# A helical minibinder against a polyprenyl synthetase

A phenylalanine stood out on one helix of the target, a polyprenyl synthetase from a marine sediment metagenome. Beside it, glycines left a stretch of the helix nearly bare, making room for side chains from an 89-residue, two-helix binder. All structures and binding effects described here were computed, not measured in a laboratory.

Target sequence: MFSLATESGAILSQAPEESIKVLREYGCNLGIAFQIVDDVLDFVGTEEEMGKPVGSDLAQGTLTLPAMLLLERYPEDNPVKELFHNRDMPEGDKQKKIKQAIELVGNSSIVKQCYEAASDYCAEACHNLGLLPDNLSRQALKDIADLVISRKR

Starting binder: MSEEEEEEEFTEEELLYLRALRRGYPILLRKKMPRFAVAVLLLLDSDDDESVLESIFREFMEMMEEVREEMQRRYERVMERIRRRRRRR

Predicted complex (target, then binder):
């Protein structure tokens, strides 16, 4: 593929650079939206839909957007803070804190905030597609953005 | 209460640092985007409309997995530094 990349570089210097810029911004904005949804699903997804236990990111100590928003809203007595502070806590206590964090996120506006942010990033990605030449099908790119927001896994 | 404050709280500095790591996702995404944009342009220009959505989504998913793995490695590095600072105090 290196020889194809070299030849593609010459071809792309003759192709519309605007299309490449649009697609780079599309991918960046979509990637952010995708990651936000992925973070949310760790809190609100089901094991059946995700193929993994709910709260797996928290159990591994990964700080995700819903967890950060929870820390901002509840700076004291926060189950996420306790999970990070005591990485060696007994498994039963760990699962209790994970369940508490999931419940707090679900009973708050955090999930809605996260999806609004992801939707804004998807809208930004698709807004730039109007600059692509009309002979290129934009519909697949718009459909992918819709898939990112509606993912269950 | 003072014993609680000594031990296991995230400081505001640590929270800000963790948020800064999270902002690294856009930087890593931008590094991957030139290859993704070229791949998407080539796929859109092909005459196989039936599989274009699946092919673009597959390219996107592979890229996102690479970014996720790199961010996880950076996250672990930062957490190790934070733990070392706490032990020195």
């Amino acid at each position: 593929m290196f020889s194809l990349a070299t030849e593609s570089g010459a071809i792309l210097s003759q192709a519309p650079e605007e299309s490449i810029k649009v697609l780079r911004e599309y991918g960046c904005n979509l990637g952010i939206a995708f990651q936000i949804v992925d973070d949310v699903l760790d809190f609100v997804g089901t094991e059946e839909e995700m193929g993994k236990p709910v709260g797996s990111d928290l159990a591994q100590g990964t700080l995700t957007l819903p967890a950060m928003l929870l820390l901002e809203r509840y700076p004291e007595d926060n189950p996420v803070k306790e999970l990070f502070h005591n990485r060696d806590m007994p498994e039963g206590d760990k699962q209790k804190k994970i369940k508490q964090a999931i419940e707090l996120v679900g009973n708050s506006s955090i999930v809605k905030q996260c999806y609004e942010a992801a939707s804004d990033y998807c809208a930004e990605a698709c807004h730039n597609l109007g600059l692509l030449p009309d002979n290129l099908s934009r519909q697949a790119l718009k459909d992918i953005a819709d898939l990112v927001i509606s993912r269950k896994r | 209460m003072s014993e609680e404050e000594e031990e296991e709280e995230f400081t505001e500095e640590e929270l800000l640092y963790l948020r800064a790591l999270r902002r690294g996702y856009p930087i890593l995404l931008r590094k991957k985007m030139p290859r993704f944009a070229v791949a998407v342009l080539l796929l859109l220009d092909s005459d196989d409309d039936e599989s274009v959505l699946e092919s673009i989504f597959r390219e996107f998913m592979e890229m996102m997995e690479e970014v996720r793995e790199e961010m996880q490695r950076r996250y672990e590095r930062v957490m190790e530094r934070i733990r070392r600072r706490r032990r020195r105090r």

In the starting model, binder M33 and F60 covered target G27 and G31, respectively, while binder F60, M61 and M64 gathered around target F34. Each mutant was made from the baseline, the best design at that point, and compared with it. Edit positions refer to the binder.

## E to D at position 9, R to G at 30, I to Y at 56, Q to N at 72

These edits were likely a large setback for binding, and the baseline stayed. The mutant could not be placed reliably on the target. In the baseline, binder R30 had formed a salt bridge with target E25, and binder I56 had rested against target L141 and I144. Glycine tends to loosen a helix, and tyrosine may have crowded that hydrophobic patch, but neither effect was isolated.

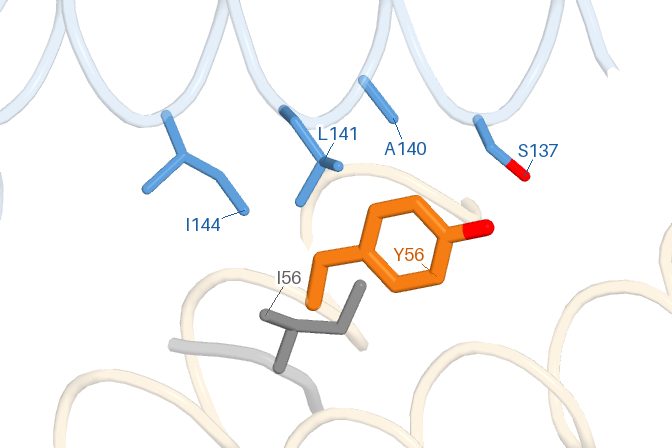
The I to Y edit at position 56 is shown by target S137, A140, L141 and I144, with the old side chain gray, the new one orange and target residues blue. Throughout, dashed lines are the polar contacts of just the one model drawn; the text goes by what most predictions agree on, which may be fewer bonds.

## E to P at position 9, D to Y at 49, F to Y at 57, E to M at 59

The model expected binding to rise, and this mutant became the baseline. Binder D49 had made no lasting contact, whereas Y49 lay against target L136, Q139 and A140 and hydrogen-bonded to target D143. Tyrosine plausibly suited this mixed surface by offering both a ring and a hydroxyl.

Binder P9 kept the loop's contact with target H85 and added K81. Binder Y57 still met target I144, and position 59 stayed clear of the target. Elsewhere, binder S46 gained a backbone hydrogen bond to target S137, while binder R30 lost its salt bridge. The credit belonged to the edits as a group.

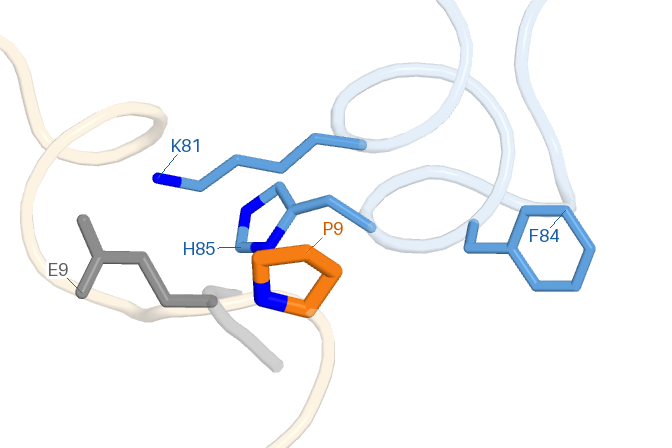
The E to P edit at position 9 is shown with target K81, F84 and H85.

## R to S at position 22, M to Y at 79, R to E at 84

Swapping in these residues gave a stronger predicted binder, which became the baseline. Binder R22 had paired with target D39 and touched M68, and the short serine gave up both interactions. On the second helix, binder position 79 exchanged contact with target F84 for contact with R87. Binder position 84 had no stable contact before or after.

Nearby, binder E76 gained a salt bridge to target R87, and binder R86 a hydrogen bond to the backbone of target H85. These gains may have outweighed the losses, which included the salt bridge from binder R19 to target E72.

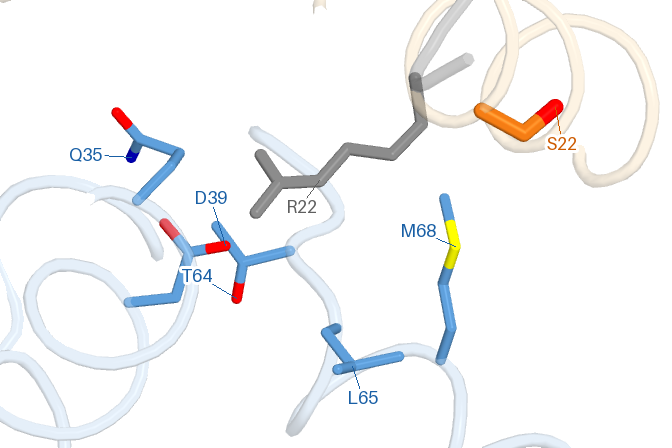
The R to S edit at position 22 is shown with target Q35, D39, L65 and M68.

## P to E at position 9, S to P at 46, R to M at 68, Q to F at 72

I would call this mutant a heavy loser for predicted binding, and it was dropped. No dependable complex emerged. Methionine could not reproduce the salt bridges from binder R68 to target D38 and D57, nor phenylalanine the hydrogen bond from binder Q72 to target Q60. Proline may also have disturbed the binder loop that bonded to target S137.

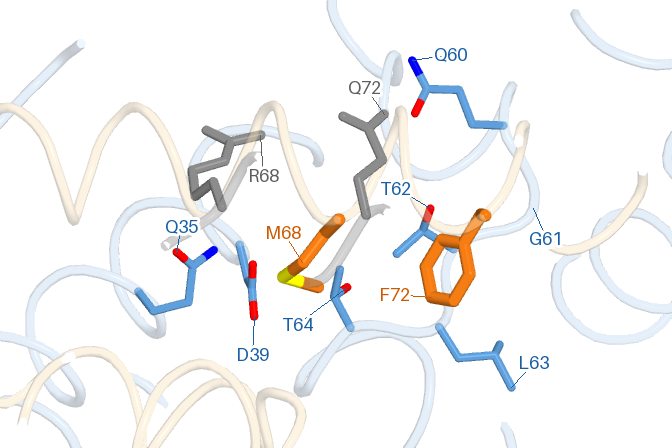
R to M at position 68 and Q to F at 72 are overlaid on the earlier design's pose, near target Q35, D39, Q60 and T62.

## R to Y at position 19, L to V at 29, L to I at 44

These edits were likely a major setback, and the baseline held. Binder Y19 found new contacts with target L63 and M68, but the other substitutions lost ground. Binder V29 kept target C28 and lost G31. Binder I44 kept target S137 but lost L141 and the backbone hydrogen bond to N135. Valine and isoleucine branch close to the backbone, so they may have lacked leucine's reach.

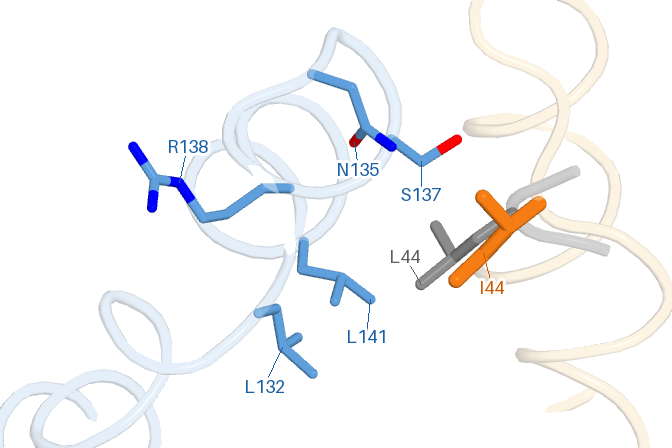
The L to I edit at position 44 is shown with target N135, S137 and L141.

## E to R at position 13, D to Y at 47, M to N at 61, Y to L at 79

Binding was expected to fall steeply, so the edits were discarded. The mutant's placement was uncertain. In the baseline, binder E13 had hydrogen-bonded to target H85, binder M61 had touched target F34, and binder Y79 had leaned on target R87. A short, polar asparagine was plausibly a poor partner for the phenylalanine ring.

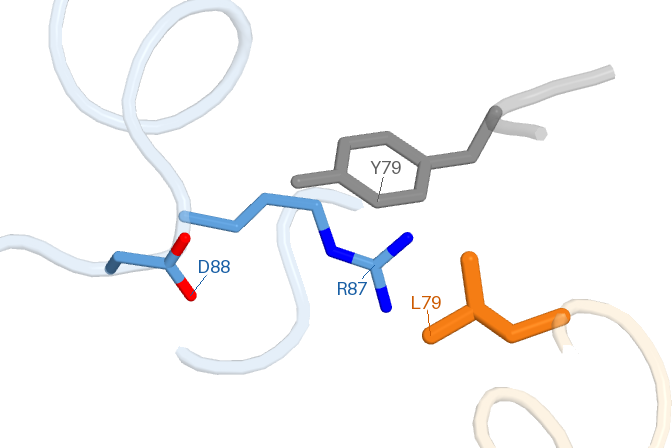
Y to L at position 79 is overlaid on the earlier design's pose, beside target R87 and D88.

## P to Y at position 9, L to I at 29, M to Q at 33, Y to K at 49

These swaps left a much weaker predicted binder, with no trustworthy pose, and were not kept. Binder L29 and M33 had together covered target G27, C28 and G31. Glutamine would bring a polar amide to that largely nonpolar surface, while lysine at binder position 49 would remove the ring lying on target L136 and A140. Either could have contributed.

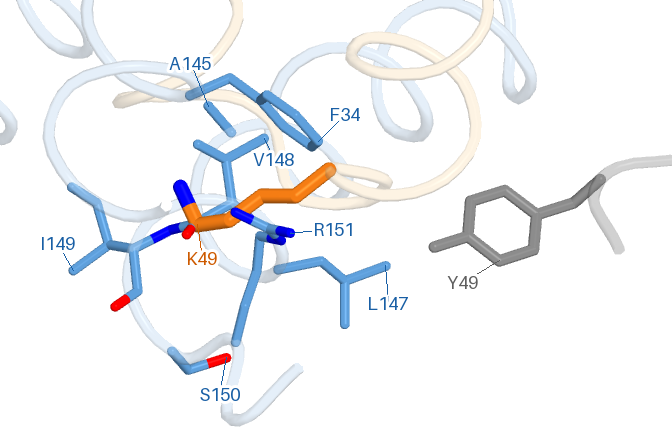
Y to K at position 49 is overlaid on the earlier design's pose, with target F34, L147, V148 and R151 among the residues drawn.

## E to Y at position 14, R to L at 30, V to S at 52, Y to E at 79

I would rate this mutant a loser by a wide predicted margin, and the baseline remained. Binder Y14 still touched target F84 but lacked the glutamate's salt bridge to target K81 and hydrogen bond to H85. Binder L30 settled against target C28, and binder S52 hydrogen-bonded to target S137.

Binder E79 paired with target R87, but binder E76 lost its own bridge to that arginine, and binder S46 lost its bond to target S137. The new polar contacts thus appeared to replace existing ones rather than add to them.

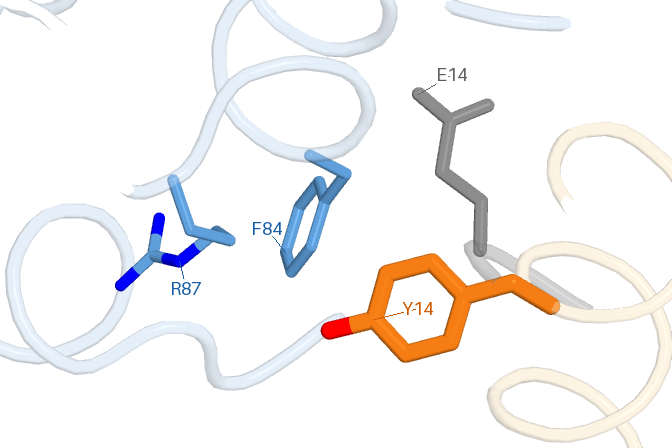
The E to Y edit at position 14 is shown by target F84 and R87, with the old binder overlaid on the new pose.

## P to M at position 9, L to I at 41, Y to F at 49

These edits were likely a severe setback and were set aside. Binder M9 had no lasting contact, and binder I41 touched target S19, I20 and L23 just as leucine had. Binder F49, lacking a hydroxyl, lost the hydrogen bond to target D143 and moved from L136, Q139 and A140 to S137. Binder L44 and S46 also lost contacts. The hydroxyl may have anchored this end of the binder, although it was not tested alone.

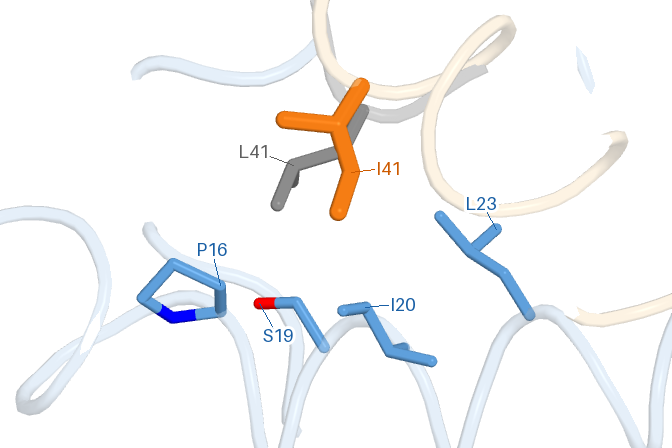
The L to I edit at position 41 is shown with target P16, S19, I20 and L23.

## P to D at position 34, V to M at 40, L to W at 53

The model expected binding to fall, and the baseline was retained. Yet each new side chain gained something. Binder D34 formed a salt bridge with target R24, binder M40 reached target Y26 as well as L23, and binder W53 added target L147 to A140 and I144. Meanwhile, binder A37 and V38 left target I20, and binder L41 left target S19. The bulkier residues may have eased the first helix away, but the contacts did not settle the cause.

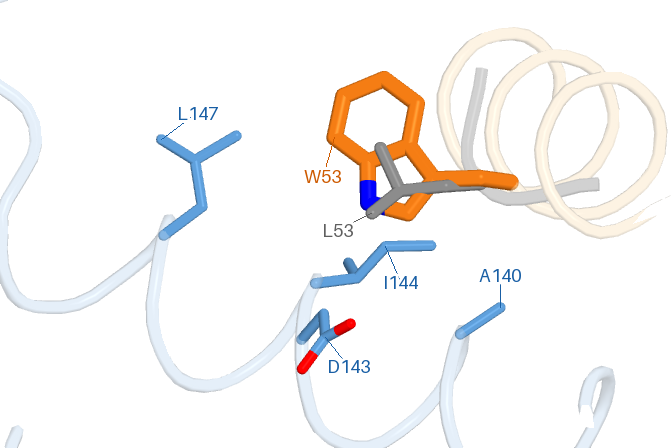
The L to W edit at position 53 is shown with target A140, D143, I144 and L147.

## M to Q at position 33, A to Y at 37, R to Y at 68

These substitutions made a far weaker predicted binder and were rejected. No convincing pose was found. Binder A37 had fitted against target I20, L23 and R24, where there may have been little room for tyrosine. The mutant also removed binder M33 from the glycine-rich surface and binder R68 from between target D38 and D57.

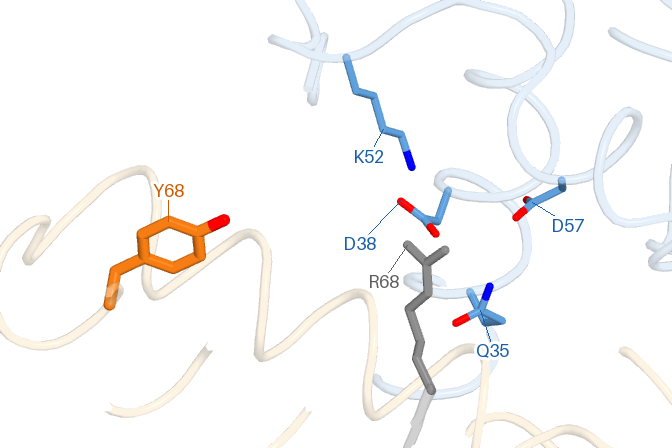
R to Y at position 68 is overlaid on the earlier design's pose, with target Q35, D38, K52 and D57.

## Y to K at position 17, F to Y at 60, M to Q at 61, Y to F at 79

I would count this mutant a heavy loser for predicted binding, leaving the baseline unchanged. Its position on the target was unresolved. Binder Y17 had rested on target L63 and F84, and binder F60 on target L30, G31 and F34, with binder M61 alongside. A charge, a hydroxyl and an amide in these hydrophobic settings may have been costly to bury.

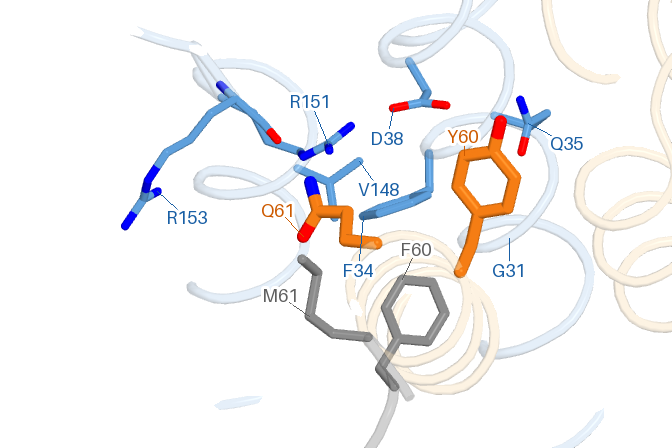
F to Y at position 60 and M to Q at 61 are overlaid on the earlier design's pose, near target G31, F34, Q35 and V148.

## L to P at position 53, Y to F at 57, Y to F at 79

These edits were likely a large setback and were not carried forward. The binder adopted a different pose. Its positions 53 and 57 left the target's A140, I144 and L147 patch, and binder F79 lay on target L65, M68, L69 and E72 rather than R87. Proline, which cannot donate a helical backbone hydrogen bond, may have distorted the second helix.

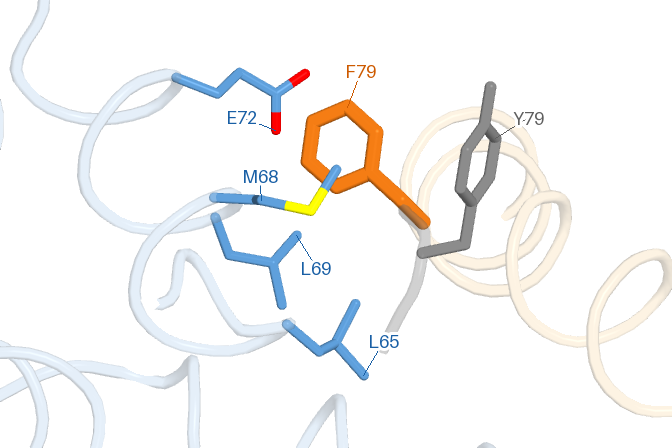
The Y to F edit at position 79 is shown by target L65, M68, L69 and E72, with the old binder overlaid on the new pose.

## F to Y at position 10, E to V at 14, L to N at 53

Binding was expected to drop sharply, and the baseline stood. The pose shifted, with binder Y10 losing target L71 and E72, and binder V14 losing target L71, K81, F84 and H85. Binder N53 only grazed target A140, D143 and I144, which suggested that a small amide could not supply leucine's hydrophobic contact.

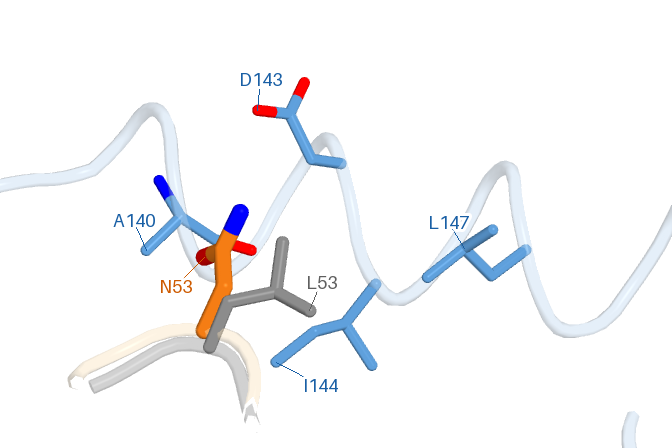
The L to N edit at position 53 is shown with target A140, D143, I144 and L147.

## Y to I at position 17, L to M at 29, L to S at 44, R to L at 86

Swapping in these residues left a much weaker predicted binder, which was not kept. The model offered no reliable complex. Serine was probably too short to reach target L141 as binder L44 had, and leucine could not supply the side-chain hydrogen bonding of binder R86 near target H85. The effects at binder positions 17 and 29 could not be separated from these.

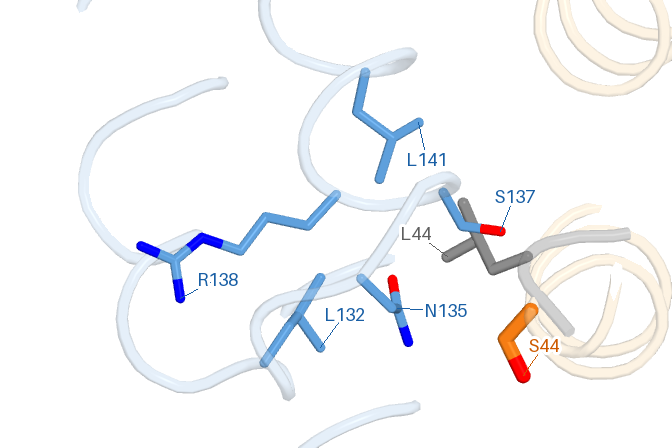
The L to S edit at position 44 is shown with target N135, S137 and L141.

## What the target asked of a binder

The best design came from the third mutant. It carried E to P at position 9, R to S at 22, D to Y at 49, F to Y at 57, E to M at 59, M to Y at 79 and R to E at 84. It was predicted to bind far better than the start, with a confidently modelled interface.

Final binder: MSEEEEEEPFTEEELLYLRALSRGYPILLRKKMPRFAVAVLLLLDSDDYESVLESIYRMFMEMMEEVREEMQRRYERVYERIRERRRRR

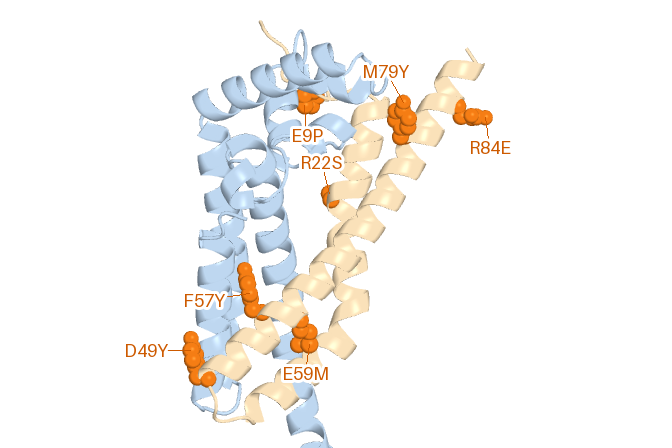
The final complex is shown with the target pale blue, the binder pale orange and the side chains that differ from the start as orange spheres.

Because edits always came in groups, preferences at single positions remained inferences. The predictions favored a hydrophobic center, with binder L29, M33, F60, M61 and M64 covering the target helix from G27 to F34. Beside it, a small binder A37 and the larger L41 met target I20 and L23, while binder L44, L53, I56 and Y57 covered the helix bearing target L141 and I144.

Around that center, the predictions favored matched polar groups: binder Y49 for target D143, binder R68 for target D38 and D57, binder E14 for target K81 and H85, and binder E76, alongside Y79, for target R87. They argued against polar residues in the hydrophobic center, proline within the second helix, and reshaping the leucines at positions 29, 44 and 53. New contacts were no guarantee of better predicted binding when established ones were lost along the way.